# Reading a nanobody interface on a TlpA family protein

The target is a TlpA family protein disulfide reductase from Alphaproteobacteria, possibly one domain of a larger protein. The site brings together its N-terminal stretch, a strand, and the loop and helix near its C-terminus.

Target sequence: MARFKLAAPRKPMPDLEFLDADDKPMHLADLTGKVRLINLWATWCAPCVKEMPSLDRLQAALPKDQFLVLPISLDGPSKAKVAPFYRERKLDHLGIYFDKGRKAMSVLDVSLLPTSILVDRGGREVGRLEGDADWDAPEAIALIKAAM

Starting nanobody (VHH): QVQLVETGGGLVQAGGSLRLSCAASGRTLSDDFMAWFRQAPGTEREFVALIAYNGLTMYADSVKGRFVISRDNDKNMAYLQMNSLKSEDTAIYYCGATDVFLFDESEWVYAIDYWGQGTQVTVSS

Computed backbone of the complex, before any changes:
Amino acid sequence: MARFKLAAPRKPMPDLEFLDADDKPMHLADLTGKVRLINLWATWCAPCVKEMPSLDRLQAALPKDQFLVLPISLDGPSKAKVAPFYRERKLDHLGIYFDKGRKAMSVLDVSLLPTSILVDRGGREVGRLEGDADWDAPEAIALIKAAM
Amino acid sequence: QVQLVETGGGLVQAGGSLRLSCAASGRTLSDDFMAWFRQAPGTEREFVALIAYNGLTMYADSVKGRFVISRDNDKNMAYLQMNSLKSEDTAIYYCGATDVFLFDESEWVYAIDYWGQGTQVTVSS
Repeated sequence: MARFKLAAPRKPMPDLEFLDADDKPMHLADLTGKVRLINLWATWCAPCVKEMPSLDRLQAALPKDQFLVLPISLDGPSKAKVAPFYRERKLDHLGIYFDKGRKAMSVLDVSLLPTSILVDRGGREVGRLEGDADWDAPEAIALIKAAM
Repeated sequence: QVQLVETGGGLVQAGGSLRLSCAASGRTLSDDFMAWFRQAPGTEREFVALIAYNGLTMYADSVKGRFVISRDNDKNMAYLQMNSLKSEDTAIYYCGATDVFLFDESEWVYAIDYWGQGTQVTVSS
């Protein structure tokens, strides 16, 4: 059963540099103003793959100007693995992002895939969930809306 | 060992208000959710509201807009302001605490680590 653990008190997220689908550098700090769900995953991670459709449905259910799922792939620097995976599963609402320099797990203090971290509009961690979940469950949507 | 003690229950006329308090002792619940549940005779405990140490709040649909949960972290207290009370709000109200949130509301009652003894709220017409 999916167990969301509270970050209490809320703590500023460390900044993380990562890449978008076009290899353009991005920083978590530049996304202030949106609630973010950071998801660390890889194509070789079976529970990660299992939950990806629910993350896509979650993104579709909430307004993109207020909420963003960030599925950051740890498949290394190559898009060639991730783009076909998105096409095969028709992940039409999720963006494609990559870890840069294999730093995301250490920077975010993550030891298990998948791990999802909910970040409020001000850039503070609300909490995190280790393992896969049904992210379009009514309770998950309600949790994210409460953080908005 | 954590103890939760509810106060503030009583008899109130429909349309009235009550404020429940929950005092926690034994340790600070610095990584927790504090929650209110209620139970009418012959029913199971049902979720009412929760508040996290970090200020996040959630409500059951049946009480949204009428009840307000709050907490004072320095005093280790949670509060439930109940407005526009209806006869269907009559129940024993229980304070609970847990450090985990489940993606299945039907399981929330089982995730509570600590319960108070409850306080009766009776709404008369």

Residues are numbered sequentially along each chain, not by an antibody scheme. All structures here are computed, so every effect on binding is a prediction, not a measurement. Each step mutates the running best, initially the starting nanobody, and is judged against it.

## Step 1: Position 99

Problem: In the binder's CDR3, D99 rests against target K5 and forms a salt bridge with it. What does D to R at position 99 do?

Solution: The mutation is predicted to be severely damaging and is dropped. No reliable pose emerges. Arginine probably replaces an attraction to the lysine with a repulsion.

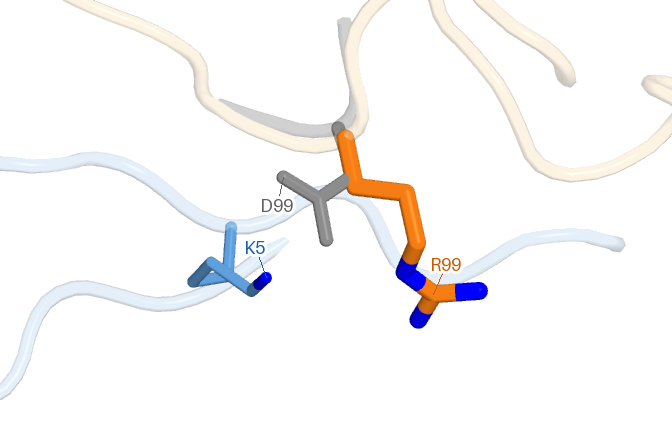
D to R at position 99, overlaid on the earlier pose near target K5, with the old side chain gray, the new one orange and target residues blue. In every panel, a dashed line is a polar contact in that particular model; the discussion ignores those that don't recur across predictions.

## Step 2: Position 99

Problem: Binder D99 pairs with target K5. How does D to W at position 99 fare?

Solution: By the model, this variant is far less likely to bind, and its placement is uncertain. Tryptophan cannot form the salt bridge and may be too bulky. D99 stays.

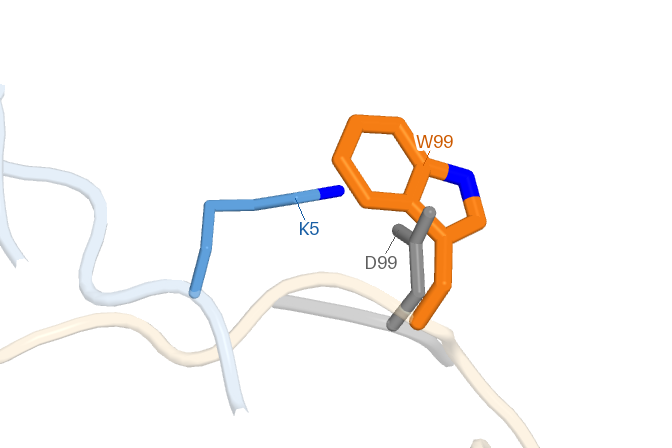
D to W at position 99, overlaid on the earlier pose beside target K5.

## Step 3: Positions 30 and 102

Problem: Binder S30 in CDR1 grazes target A8, while L102 in CDR3 lies against target M1 and R3. What follows from S to T at position 30 with L to N at position 102?

Solution: The pair is predicted to be very damaging, gives no dependable pose and is discarded. Losing leucine's nonpolar contact is a plausible cause, but neither mutation is tested alone.

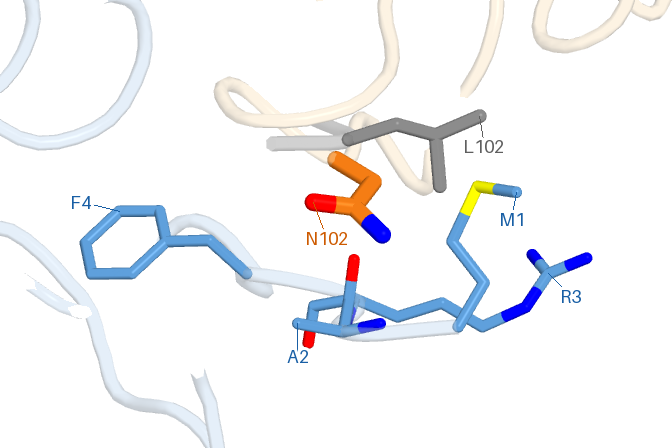
L to N at position 102, overlaid on the earlier pose with target M1, A2, R3 and F4.

## Step 4: Position 101

Problem: Binder F101 in CDR3 shares a backbone hydrogen bond with target F4 and packs against F4, E139 and L143. What does F to Y at position 101 do?

Solution: The mutation is predicted to be advantageous, and this design becomes the running best. Y101 keeps those contacts and adds a hydrogen bond to the backbone of target E139. The likely benefit is a hydroxyl that finds a partner while the ring stays in place.

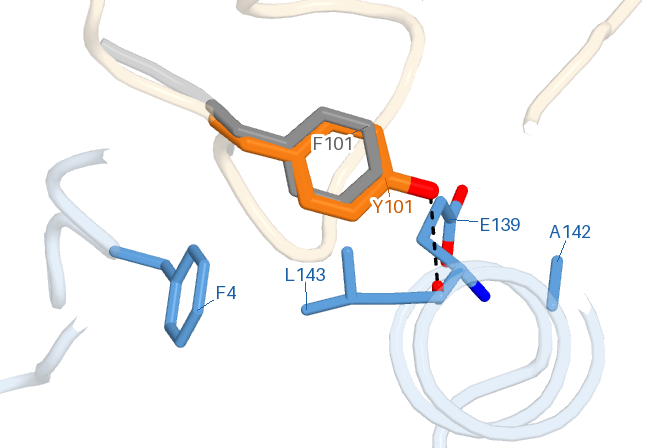
F to Y at position 101, with target F4, E139, A142 and L143.

## Step 5: Position 99

Problem: In the running best, binder D99 contacts target K5 through a salt bridge and also makes a backbone hydrogen bond with target L6. How does D to R at position 99 fare here?

Solution: The model finds binding much less likely, so D99 remains. There is no trustworthy pose, but Y101 apparently cannot offset a positive charge facing K5.

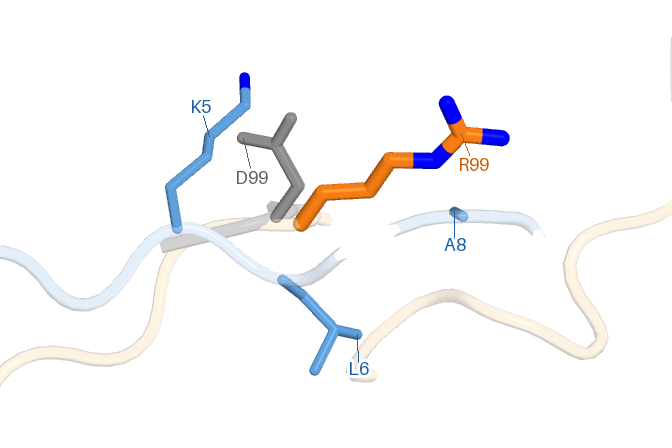
D to R at position 99, with target K5, L6 and A8.

## Step 6: Positions 101 and 104

Problem: Binder Y101 touches target F4, E139 and L143, hydrogen bonding to the F4 and E139 backbones. Binder D104 touches target M1 and sits near the like-charged E139. What happens with Y to N at position 101 and D to Q at position 104?

Solution: Together they are predicted to be highly damaging and are not kept. The pose is unresolved. Losing the aromatic ring may outweigh any relief of charge repulsion, though the effects cannot be separated.

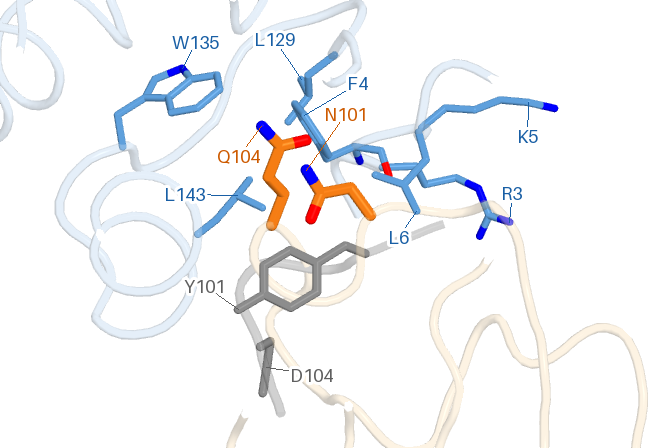
Y to N at position 101 and D to Q at position 104, overlaid on the earlier pose with target residues including F4, W135 and L143.

## Step 7: Position 100

Problem: Binder V100 in CDR3 leans on target R3. What is the effect of V to I at position 100?

Solution: Binding becomes far less likely, by the model, and V100 stays. No convincing pose is found. Isoleucine is only one carbon larger, so space may be tight, but the contacts do not explain so large an effect.

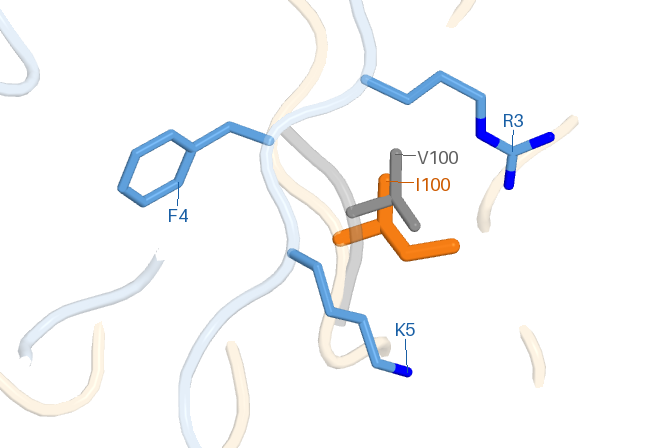
V to I at position 100, with target R3, F4 and K5.

## Step 8: Positions 54 and 101

Problem: Binder N54 in CDR2 only brushes target R10, V126, L143 and A146, while Y101 sits against target F4, E139 and L143. What about N to H at position 54 with Y to K at position 101?

Solution: The combination is predicted to be severely damaging, with no reliable pose, and is set aside. Lysine may be a poor substitute for a ring beside F4 and L143, although the histidine could also contribute.

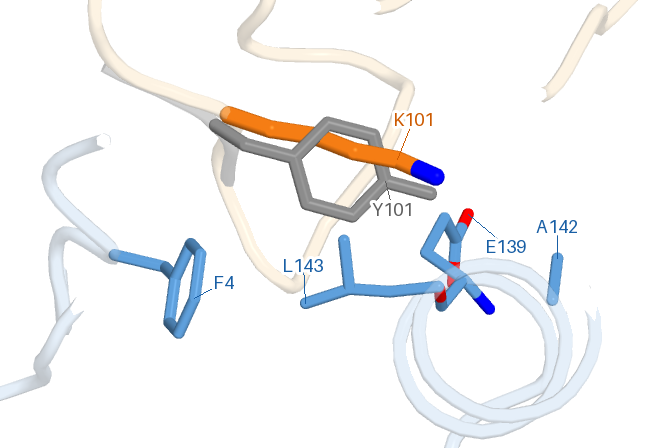
Y to K at position 101, overlaid on the earlier pose with target F4, E139, A142 and L143.

## Step 9: Position 99

Problem: Binder D99 engages target K5 by charge and target L6 through the backbone. What does D to E at position 99 do?

Solution: This variant is much less likely to bind, by the model, and is dropped. It cannot be placed with confidence. Glutamate keeps the charge, so length seems to matter too: aspartate's short reach may suit both the salt bridge and the backbone pairing.

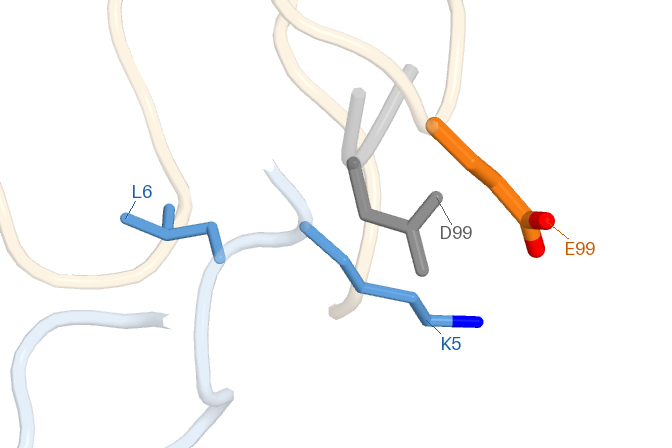
D to E at position 99, with target K5 and L6.

## Step 10: Positions 53 and 56

Problem: In CDR2, binder Y53 packs against target L6 and R10, and hydrogen bonds to R10 and the V126 backbone. Binder L56 touches target A142, L143 and A146. How do Y to W at position 53 and L to Y at position 56 fare?

Solution: The pair is predicted to be advantageous and enters the running best. W53 gives up the tyrosine's hydrogen bonds and lies against target L6, V126 and A146, while Y56 rests on K145 and A146. Binder N54 gains a hydrogen bond to the A146 backbone, and D99 now packs against L6. Binder D31 loses contact with target A8, as does binder F103 with target F4. The larger rings may cover this mostly nonpolar patch better, but neither can be credited alone.

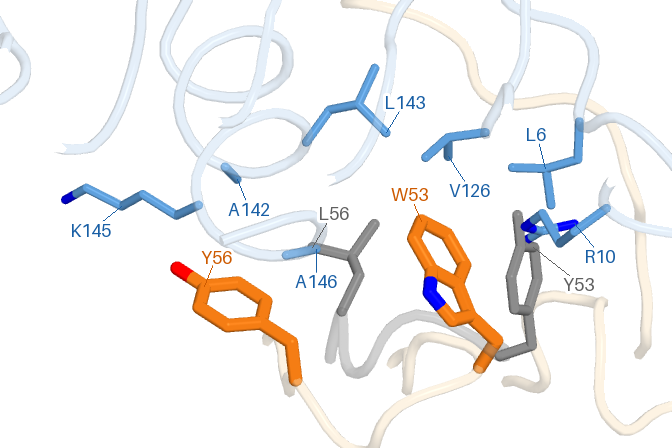
Y to W at position 53 and L to Y at position 56, with target residues including L6, R10, V126, K145 and A146.

## Step 11: Positions 56 and 104

Problem: Binder Y56 lies on target K145 and A146, and binder D104 is close to the acidic target E139. What follows from Y to E at position 56 with D to G at position 104?

Solution: The model makes binding far less likely and offers no dependable pose, so both are discarded. Glutamate might pair with K145 but loses the ring's surface, and glycine may loosen CDR3. Either could be responsible.

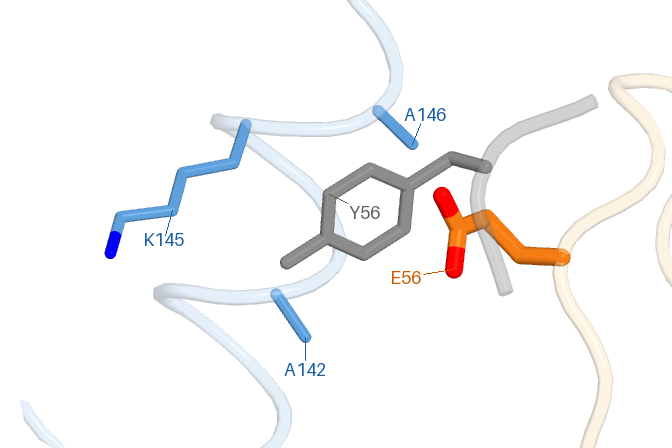
Y to E at position 56, with target A142, K145 and A146.

## Step 12: Position 99

Problem: Binder D99 now packs against target K5 and L6, keeping its salt bridge and backbone hydrogen bond. What does D to R at position 99 do in this setting?

Solution: It is predicted to be very damaging, again without a credible pose, and D99 is retained. The CDR2 mutations apparently leave the preference for a short acid here intact.

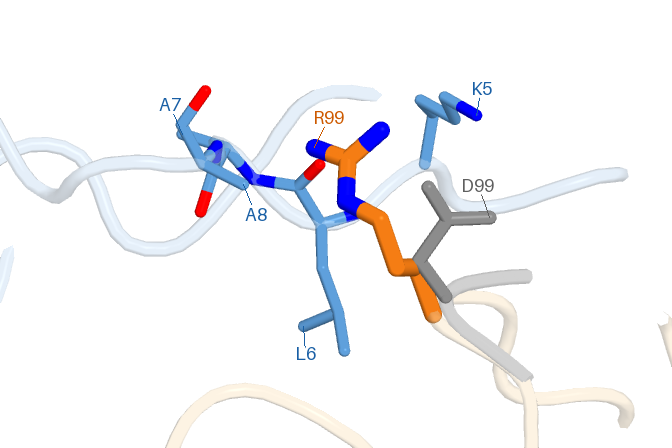
D to R at position 99, overlaid on the earlier pose with target K5, L6, A7 and A8.

## Step 13: Position 103

Problem: Binder F103 in CDR3 nestles among target L129, A133, W135, A140 and L143. How does F to L at position 103 fare?

Solution: The variant is less likely to bind, by the model, so F103 stays. L103 still reaches target L129, W135 and A140, and adds contact with E139 and A2, including a backbone hydrogen bond to A2. It loses A133 and L143, suggesting that leucine fills this hydrophobic pocket less completely.

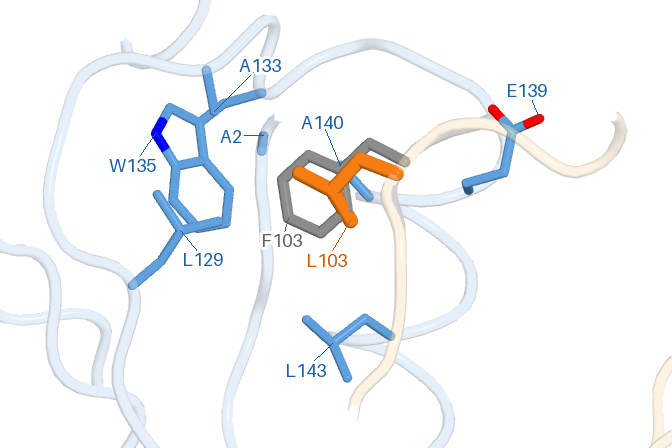
F to L at position 103, with target A2, L129, A133, W135, E139, A140 and L143.

## Step 14: Positions 110 and 111

Problem: Binder Y110 and A111 in CDR3 make no consistent contact with the target. What happens with Y to N at position 110 and A to V at position 111?

Solution: By the model, this design is more likely to bind, and it becomes the running best. N110 has no stable target contact, V111 just grazes target R3, and binder F103 gains contact with target E139. These small differences do not explain the gain, which might come from the loop's shape.

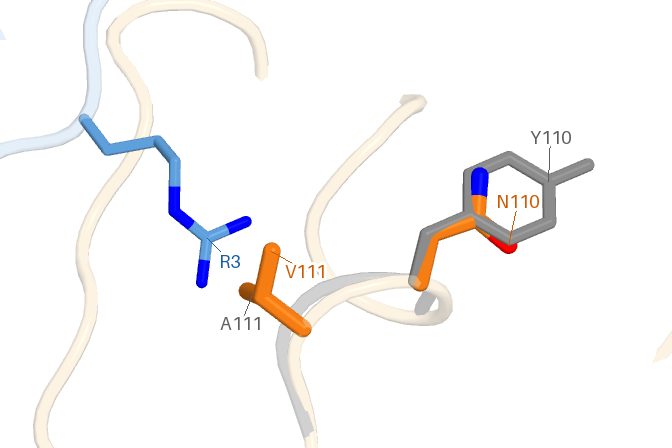
Y to N at position 110 and A to V at position 111, with target R3.

## Step 15: Positions 102 and 103

Problem: Binder L102 touches target M1 and R3, and F103 occupies the pocket around target L129, W135 and L143. What about L to W at position 102 with F to Y at position 103?

Solution: The pair is predicted to be highly damaging and is not carried forward. No firm pose emerges. Tryptophan may crowd the target's N-terminus, or the tyrosine hydroxyl may lack a partner in the pocket.

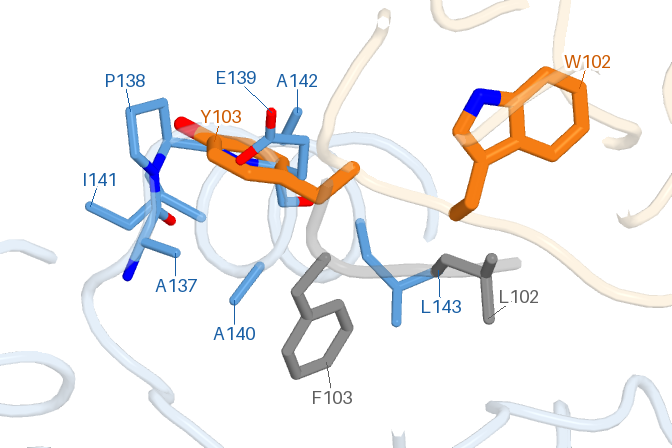
L to W at position 102 and F to Y at position 103, overlaid on the earlier pose with target A137 through L143.

## Step 16: Position 103

Problem: Binder F103 contacts target L129, A133, W135, E139, A140 and L143. What does F to R at position 103 do?

Solution: The model rates binding as far less likely, and F103 is kept. The nanobody takes a different pose, in which R103 forms a salt bridge with target D109, packs against target M105 and S106, and hydrogen bonds to the target backbone at M105, V110 and S111. The hydrophobic pocket probably cannot accommodate the charge, and the new contacts do not appear to compensate.

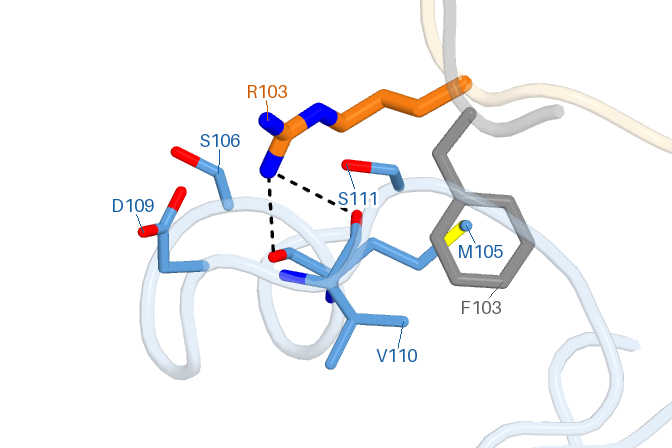
F to R at position 103, with the old binder overlaid on the new pose near target M105, S106, D109, V110 and S111.

## The overall best design

The best design comes from step 14 and carries W53, Y56, Y101, N110 and V111. By the model, it is far more likely to bind than the starting nanobody, and its interface is predicted with confidence.

Final sequence: QVQLVETGGGLVQAGGSLRLSCAASGRTLSDDFMAWFRQAPGTEREFVALIAWNGYTMYADSVKGRFVISRDNDKNMAYLQMNSLKSEDTAIYYCGATDVYLFDESEWVNVIDYWGQGTQVTVSS

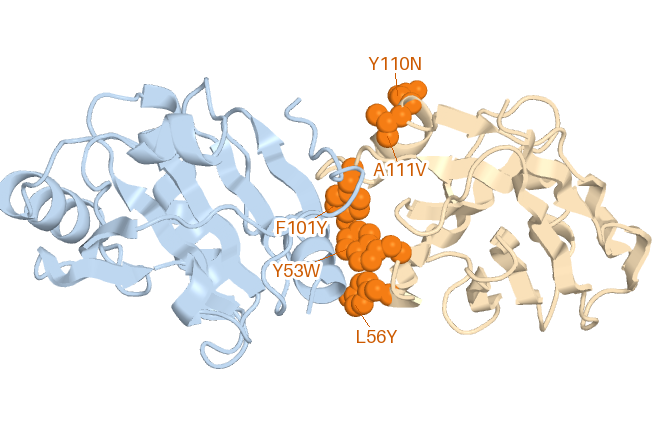
The final complex, with the target pale blue, the binder pale orange and side chains that differ from the start as orange spheres.

## What this target wants from a binder

The predictions favor an interface carried by CDR3: aspartate at binder position 99 for target K5, tyrosine at 101 between target F4 and the helix, and phenylalanine at 103 in the pocket around target W135. Valine at 100 and leucine at 102 cover the target's N-terminus. In CDR2, tryptophan at 53 and tyrosine at 56 are favored as a pair, as are asparagine at 110 and valine at 111 in CDR3.

The predictions argue against longer, bulkier or positive side chains at 99, isoleucine at 100, and smaller or charged side chains at 103. Replacing the ring at 56 or 101 with a polar side chain also looks risky, though this is only tested alongside other mutations.